# Shaping a minibinder for a putative tRNA methyltransferase

The target is a putative tRNA (cytidine(34)-2'-O)-methyltransferase from a Planctomycetota bacterium: MHLVLVHPEIPNNTGCIGRLAVGLGLPLHLVQPIGFSLEDKYLKRAGLDYWSKVDLRLHENWSACLKSLGATTERLHFFTARGGTSLFDVGFSKDAILVFGGESQGLPAEILDAFPSQRVRIPIKNEIRSLNIADAVCLAAYTALVSAEMPLP

The starting design is a 70-residue minibinder: SSEEELVERLRERVKARLKELGLEFEDSEELEKRYKWFARVFERAGGPDETMRRGAVLAIVLWVEKKQNQ

A model of the two together, with the target as the first chain:
Amino acid sequence: MHLVLVHPEIPNNTGCIGRLAVGLGLPLHLVQPIGFSLEDKYLKRAGLDYWSKVDLRLHENWSACLKSLGATTERLHFFTARGGTSLFDVGFSKDAILVFGGESQGLPAEILDAFPSQRVRIPIKNEIRSLNIADAVCLAAYTALVSAEMPLP
Amino acid sequence: SSEEELVERLRERVKARLKELGLEFEDSEELEKRYKWFARVFERAGGPDETMRRGAVLAIVLWVEKKQNQ
Repeated sequence: MHLVLVHPEIPNNTGCIGRLAVGLGLPLHLVQPIGFSLEDKYLKRAGLDYWSKVDLRLHENWSACLKSLGATTERLHFFTARGGTSLFDVGFSKDAILVFGGESQGLPAEILDAFPSQRVRIPIKNEIRSLNIADAVCLAAYTALVSAEMPLP
Repeated sequence: SSEEELVERLRERVKARLKELGLEFEDSEELEKRYKWFARVFERAGGPDETMRRGAVLAIVLWVEKKQNQ
């Protein structure tokens, strides 16, 4: 199972997600452009002493990420508020690729439109509070690992 | 242990949130397994922050809600 952030913008969120990826034992992919330097002190502070343990995979663009993963359409799951299958109705596999967008614009429409059947919606109303990307990654990764019958850590 | 402390804190938050939502719940082996799962994830991550706690609570609450509706 793989975590992918497309165009992340806030270093603190990516640092937190990196620590989460270490805790989950999952590779973290970043798709450029990104809104910060990998040497950013806020990224390193959010990652604490654990950022060096992240299985970090940096990609020049989305096409390079797809090629590197040997991704099939069925492995890809694009988290978006703009429609899609409910998170709880998706049958995730052990080789699932969980794809999240940047903080201000989410996933690019070009990516979503290329894979319309692979959109996943987190069924949480705005009244519960806005869900930041790190909360979304935590919820989605947990649900996907349980669905795929992945062992506890 | 730090795992036991993380489990207790997570259990308290989940129970409080379920009560707020008016959801019935019973302590169960399945529920405790989920607290332990997240506690171990948090330990491997170097401890939780508020974002990780919120995500874990939400994941468990939604799992409880879905199970009760089956």

The site is largely helical, with nonpolar surface around target Leu24, Phe88, Leu139 and Tyr142, and charges at target Arg19 and Asp135. The binder meets it with helices 2 and 3 and the loop between them.

All structures here are predicted, and the outcomes are computed from them rather than measured. Each round makes one or more replacements in the running best, initially the starting design.

## The connecting loop and helix 3

Q: Would Pro48 to Lys be expected to raise or lower binding?

A: Lower it sharply, most likely. Both loop residues only graze target Arg19, but binder Gly47 loses its backbone hydrogen bond to that arginine. Proline may hold the loop in shape, and lysine's positive charge may be unwelcome here.

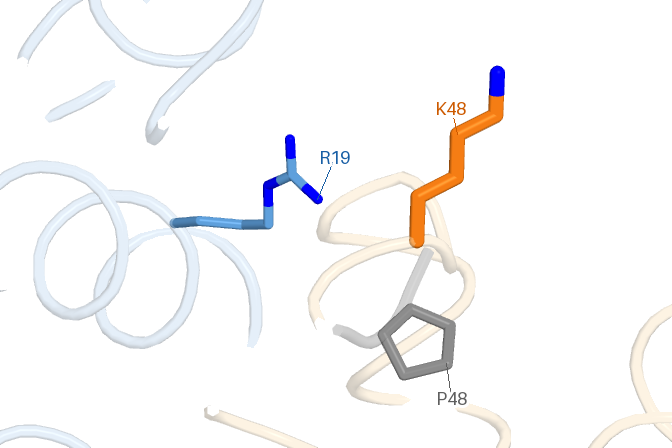
Pro48 to Lys near target Arg19, with the old side chain gray, the new one orange and the target blue. Dashes in these pictures mark polar contacts in a single prediction; the text counts only contacts that most of the models share.

Q: How would Asp49 to Asn, Thr51 to Ser and Leu62 to Phe change the interaction?

A: They are predicted to strengthen it, and all are carried forward. Loop residue 49 trades a salt bridge with target Arg19 for a hydrogen bond to the backbone of target Cys16. On helix 3, Ser51 leaves that cysteine and hydrogen-bonds to target Asp135, while the larger Phe62 keeps target Phe88 and Leu139 and adds Lys125 and Ile128. No single replacement can take the credit.

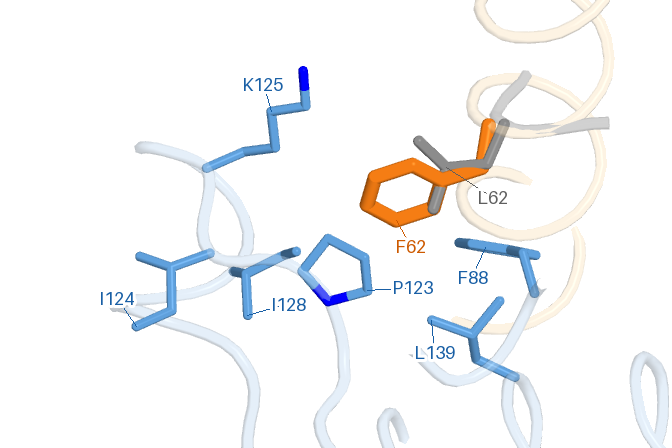
Leu62 to Phe among target Phe88, Lys125, Ile128 and Leu139.

## The arginines of helices 1 and 2

Q: Would the Arg17 to Met variant be expected to bind less well than the running best?

A: No, comparable binding is expected, and Arg17 stays. This helix 1 arginine only brushes target Glu127 and methionine finds no steady partner, so little seems to be at stake.

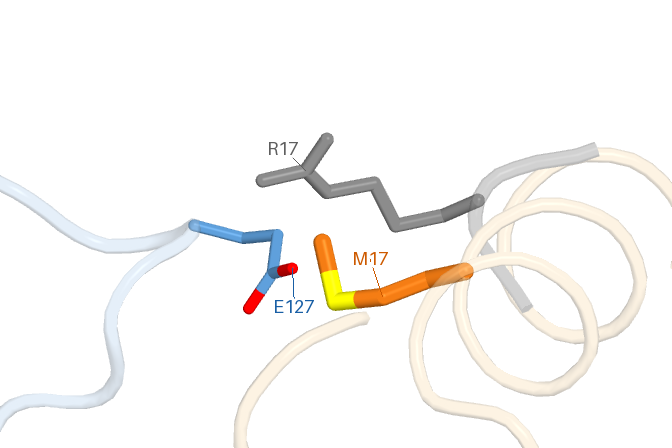
Arg17 to Met near target Glu127.

Q: Could you check whether Arg44 to Glu is predicted to give the target a stronger partner?

A: No, a far weaker one is predicted. From helix 2, Arg44 hydrogen-bonds to the backbone of target Gly23 and Pro153, whereas glutamate merely rests against that glycine. Its inability to donate such bonds probably contributes.

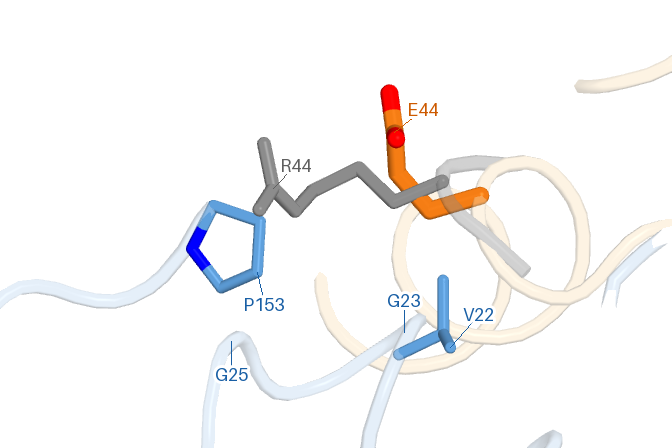
Arg44 to Glu beside target Gly23 and Pro153.

Q: Might you tell me if Arg34 to Lys makes this a weaker binder, as modelled?

A: Not weaker, just equivalent in the prediction, so Arg34 stays. On helix 2 it now only skims target Tyr142, and lysine's loss of that contact appears to cost little.

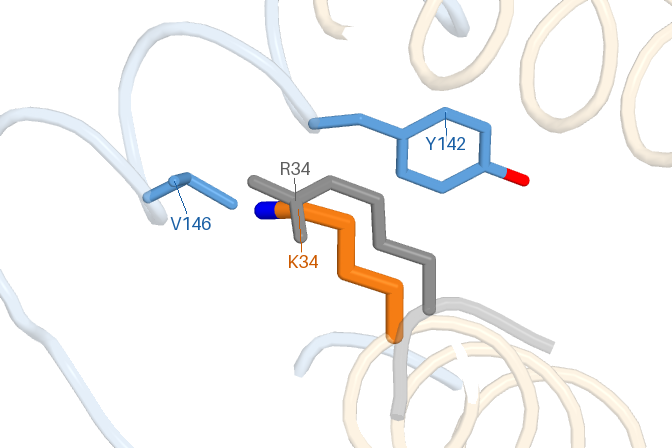
Arg34 to Lys near target Tyr142 and Val146.

## Around target Asp135 and Leu131

Q: Is it correct that Val41 to Met, Ser51 to Asn and Arg54 to Lys together outperform the running best?

A: No, the variant is predicted to underperform badly. Beforehand, Val41 on helix 2 nestles against target Gly23, Leu24 and Leu152, while binder Ser51 and Arg54 hold target Asp135 by a hydrogen bond and a salt bridge. The variant cannot be placed reliably, so contacts cannot show which replacement is responsible.

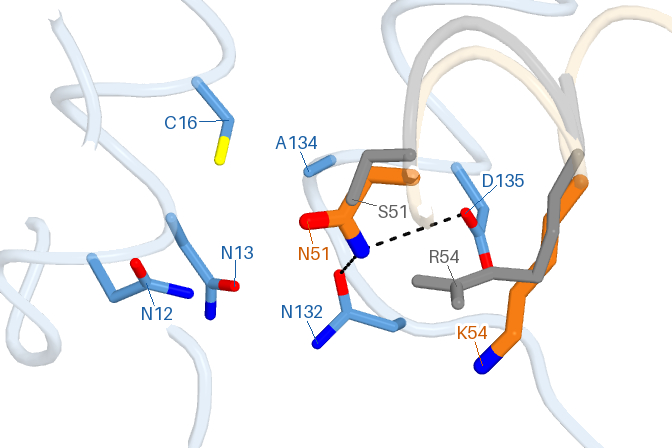
Ser51 to Asn and Arg54 to Lys near target Ala134 and Asp135.

Q: Would Ser51 to Glu be expected to raise or lower binding?

A: Lower it greatly, most likely. Glutamate lies against target Ala134 and Asp135 but lacks serine's hydrogen bond to the aspartate. Repulsion between the neighbouring acids is a plausible cause.

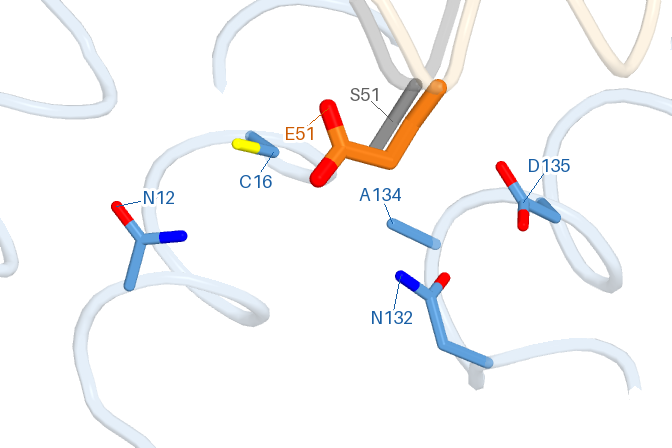
Ser51 to Glu beside target Ala134 and Asp135.

Q: How would Leu58 to Met change the interaction?

A: No real change is predicted, and Leu58 stays. Methionine sits more closely against target Leu131 and Leu139, which leucine only grazes, yet either hydrophobic side chain seems adequate at this helix 3 position.

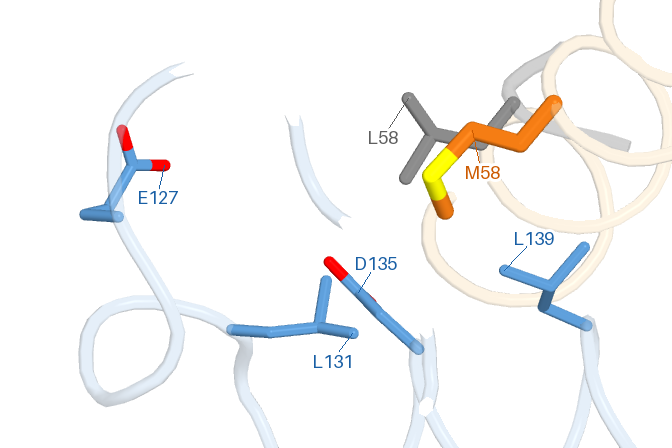
Leu58 to Met near target Leu131 and Leu139.

Q: Would the Leu58 to Asn variant be expected to bind less well?

A: Yes, weaker binding is predicted. Asparagine touches target Leu131 but not Leu139, and binder Asn49 and Met52 lose target Cys16 and Leu20, respectively. A polar amide probably suits this greasy patch less than leucine or methionine does.

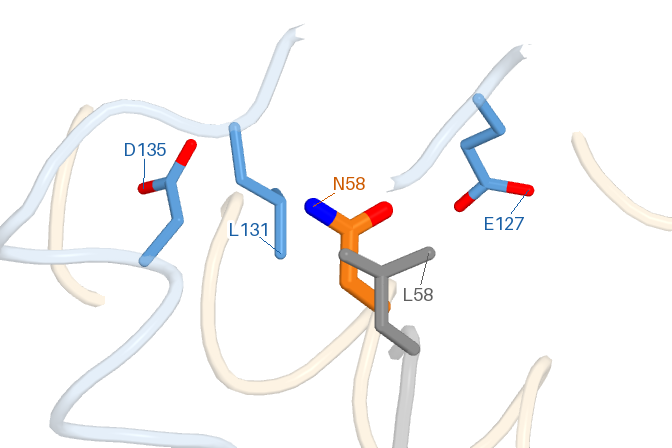
Leu58 to Asn near target Leu131 and Asp135.

## The surfaces at target Phe88 and Tyr142

Q: Could you check whether Arg44 to His, Arg54 to Gln and Phe62 to Tyr are expected to give the target a stronger partner?

A: No, a much weaker one is predicted. His44 lacks the hydrogen bonds to target Gly23 and Pro153. Target Asp135 loses both its salt bridge to binder residue 54 and its hydrogen bond to binder Ser51. Tyr62 keeps target Phe88 and bonds to the backbone of target Pro123, but leaves Lys125, Ile128 and Leu139. Any of these losses could contribute.

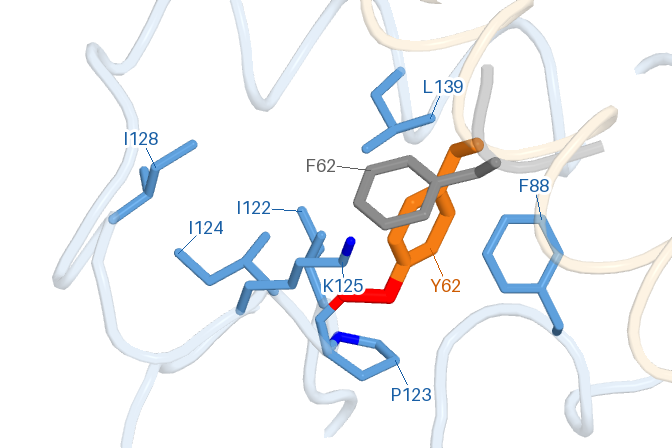
Phe62 to Tyr among target Phe88, Pro123 and Ile128.

Q: I was wondering, is Phe62 to Trp predicted to make this a weaker binder?

A: Yes, weaker as modelled. Tryptophan retains target Phe88 but gives up Lys125, Ile128 and Leu139, suggesting that its bulky double ring fits poorly.

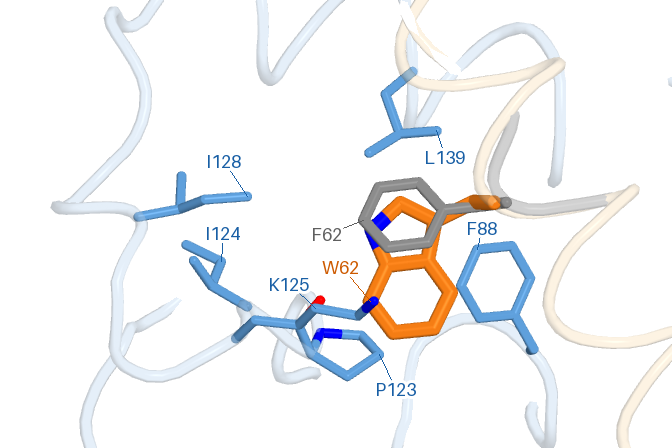
Phe62 to Trp among target Phe88, Ile128 and Leu139.

Q: Is it correct that the Phe38 to Leu variant outperforms the running best?

A: Yes, it is predicted to, and Leu38 is carried forward. Both side chains reach target Tyr142 from helix 2, so the gains lie elsewhere. Binder Met52 adds contact with target Cys138 and a backbone hydrogen bond to the tyrosine, which binder Ala56 now also touches. The smaller leucine may let helix 3 settle closer.

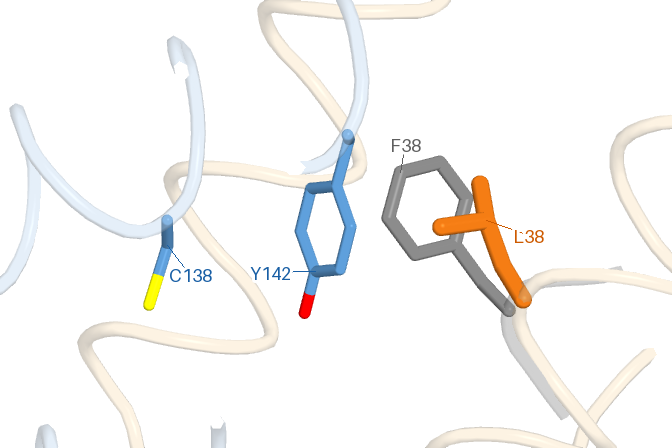
Phe38 to Leu beside target Cys138 and Tyr142.

Q: Would Gly46 to Tyr, Ala56 to Leu and Phe62 to Tyr be expected to raise or lower binding?

A: Lower it severely, most likely. In the running best, the loop backbone at Gly46 bonds to target Arg19, Ala56 on helix 3 abuts target Tyr142, and Phe62 meets target Phe88, Ile128 and Leu139. Added bulk may crowd these spots, but no trustworthy model of the complex emerges to confirm it.

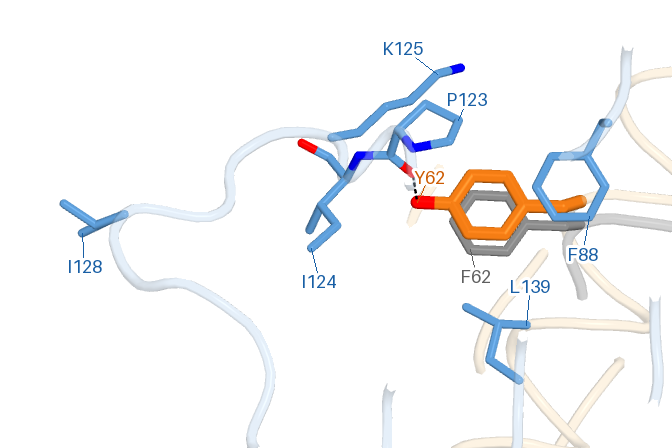
Phe62 to Tyr near target Phe88, Ile128 and Leu139.

Q: How would Ala59 to Phe change the interaction?

A: It is predicted to strengthen it, and Phe59 joins the running best. From helix 3, alanine reaches only target Tyr142, while phenylalanine also covers target Thr143 and Val146. The ring probably buries surface that a methyl group leaves open.

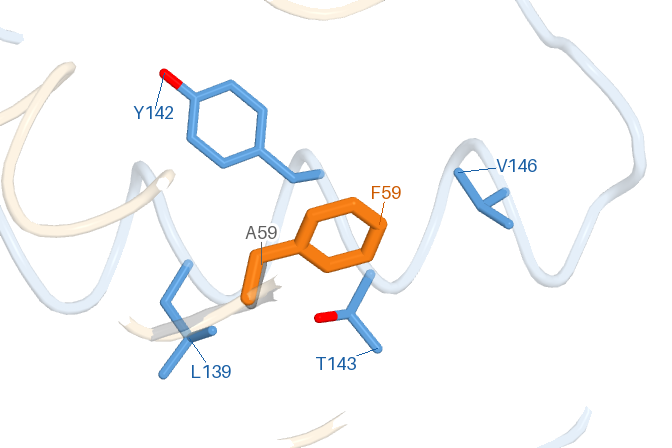
Ala59 to Phe beside target Tyr142, Thr143 and Val146.

## The loop and its flanking helices

Q: Would the Asn49 to Asp variant be expected to bind less well?

A: No, comparable binding is predicted, and Asn49 stays. Aspartate still lies against target Cys16 and Arg19, so the lost hydrogen bond to the cysteine's backbone appears dispensable.

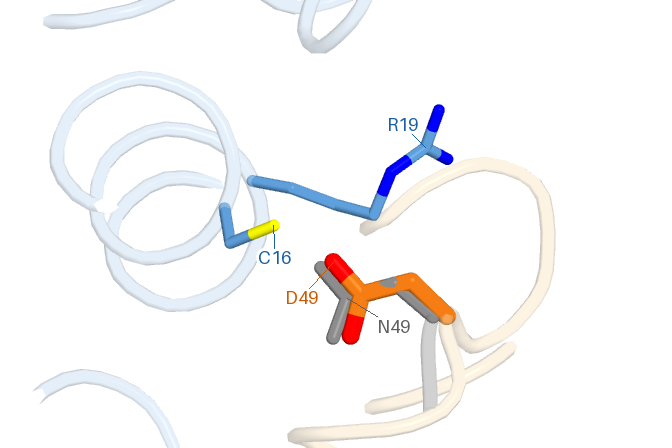
Asn49 to Asp beside target Cys16 and Arg19.

Q: Could you check whether Leu38 to Phe, Ala45 to Pro and Phe62 to Leu are predicted to give the target a stronger partner?

A: No, a far weaker one is computed. Phe38 still meets target Tyr142 but reverses an earlier gain, and Leu62 keeps only target Phe88. At the end of helix 2, Pro45 loses alanine's contact and backbone hydrogen bond with target Arg19 and just brushes target Tyr50. Proline may distort this turn, though its effect is not isolated.

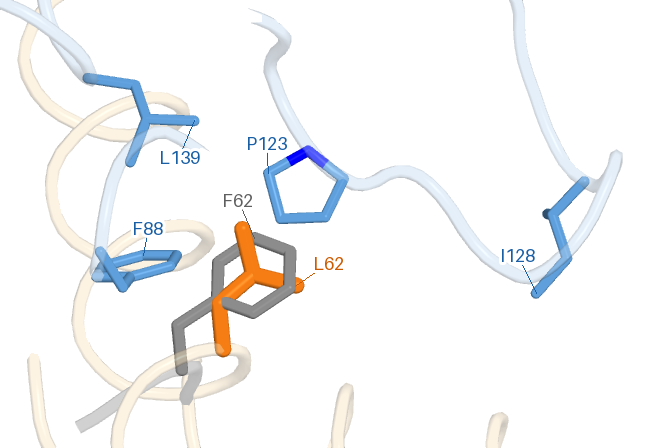
Phe62 to Leu among target Phe88, Ile128 and Leu139.

Q: Might you tell me if Phe62 to Lys is expected to make this a weaker binder?

A: Not weaker, just equivalent as modelled, and Phe62 stays. Lysine keeps target Phe88 but loses Ile128 and Leu139, and binder Glu65 loses its salt bridge to target Lys125. The contacts do not explain this tolerance.

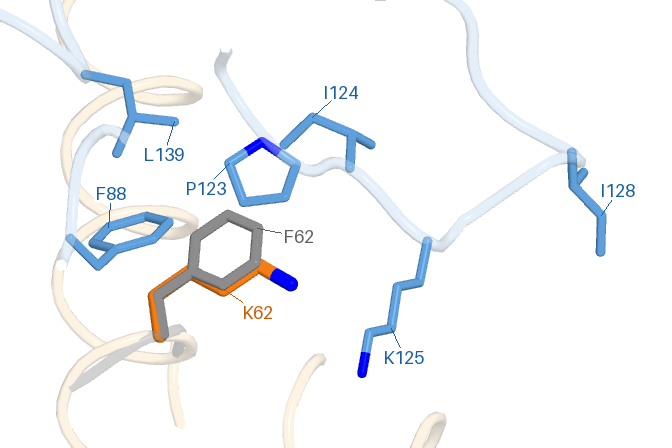
Phe62 to Lys among target Phe88, Lys125 and Ile128.

Q: Is it correct that the Phe42 to Tyr variant outperforms the running best?

A: No, predicted performance is on par, so Phe42 stays. Either ring on helix 2 only skims target Tyr142, and the added hydroxyl finds no target partner.

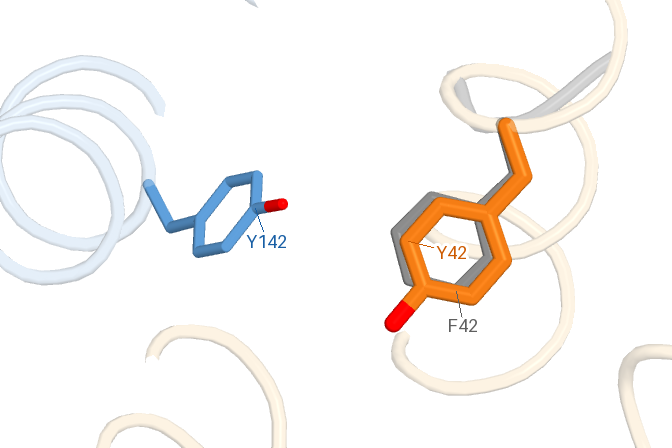
Phe42 to Tyr near target Tyr142.

## The whole interface

The overall best carries Asp49 to Asn, Thr51 to Ser, Leu62 to Phe, Phe38 to Leu and Ala59 to Phe, and is predicted to bind far better than the start: SSEEELVERLRERVKARLKELGLEFEDSEELEKRYKWLARVFERAGGPNESMRRGAVLFIVFWVEKKQNQ

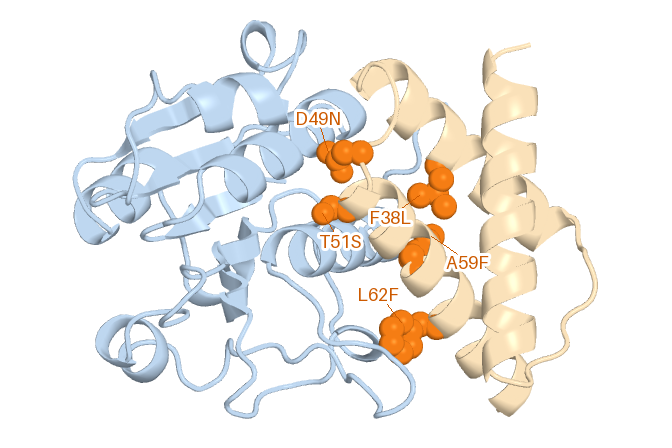
The final complex, with the target pale blue, the binder pale orange and side chains that differ from the start as orange spheres.

The predictions favor a fitted hydrophobic surface around target Tyr142, with leucine over phenylalanine at binder position 38 and phenylalanine over alanine at 59. Binder Trp37, Val41, Met52 and Ala56 extend that surface, and position 58 prefers leucine or methionine to asparagine. Phenylalanine at 62 serves against target Phe88, though lysine does about as well.

For polar contacts, they favor keeping binder Ser51 and Arg54 at target Asp135, Arg44 beside target Gly23, and the backbone of residues 45 to 47 bonded to target Arg19, followed by Pro48. Binder positions 17, 34, 42 and 49 tolerate the alternatives tried.

They argue against glutamate at binder position 44 or 51, lysine at 48 and tryptophan at 62. Proline at 45, extra bulk at 46 or 56 and tyrosine at 62 are suspect, but only on the evidence of combined replacements.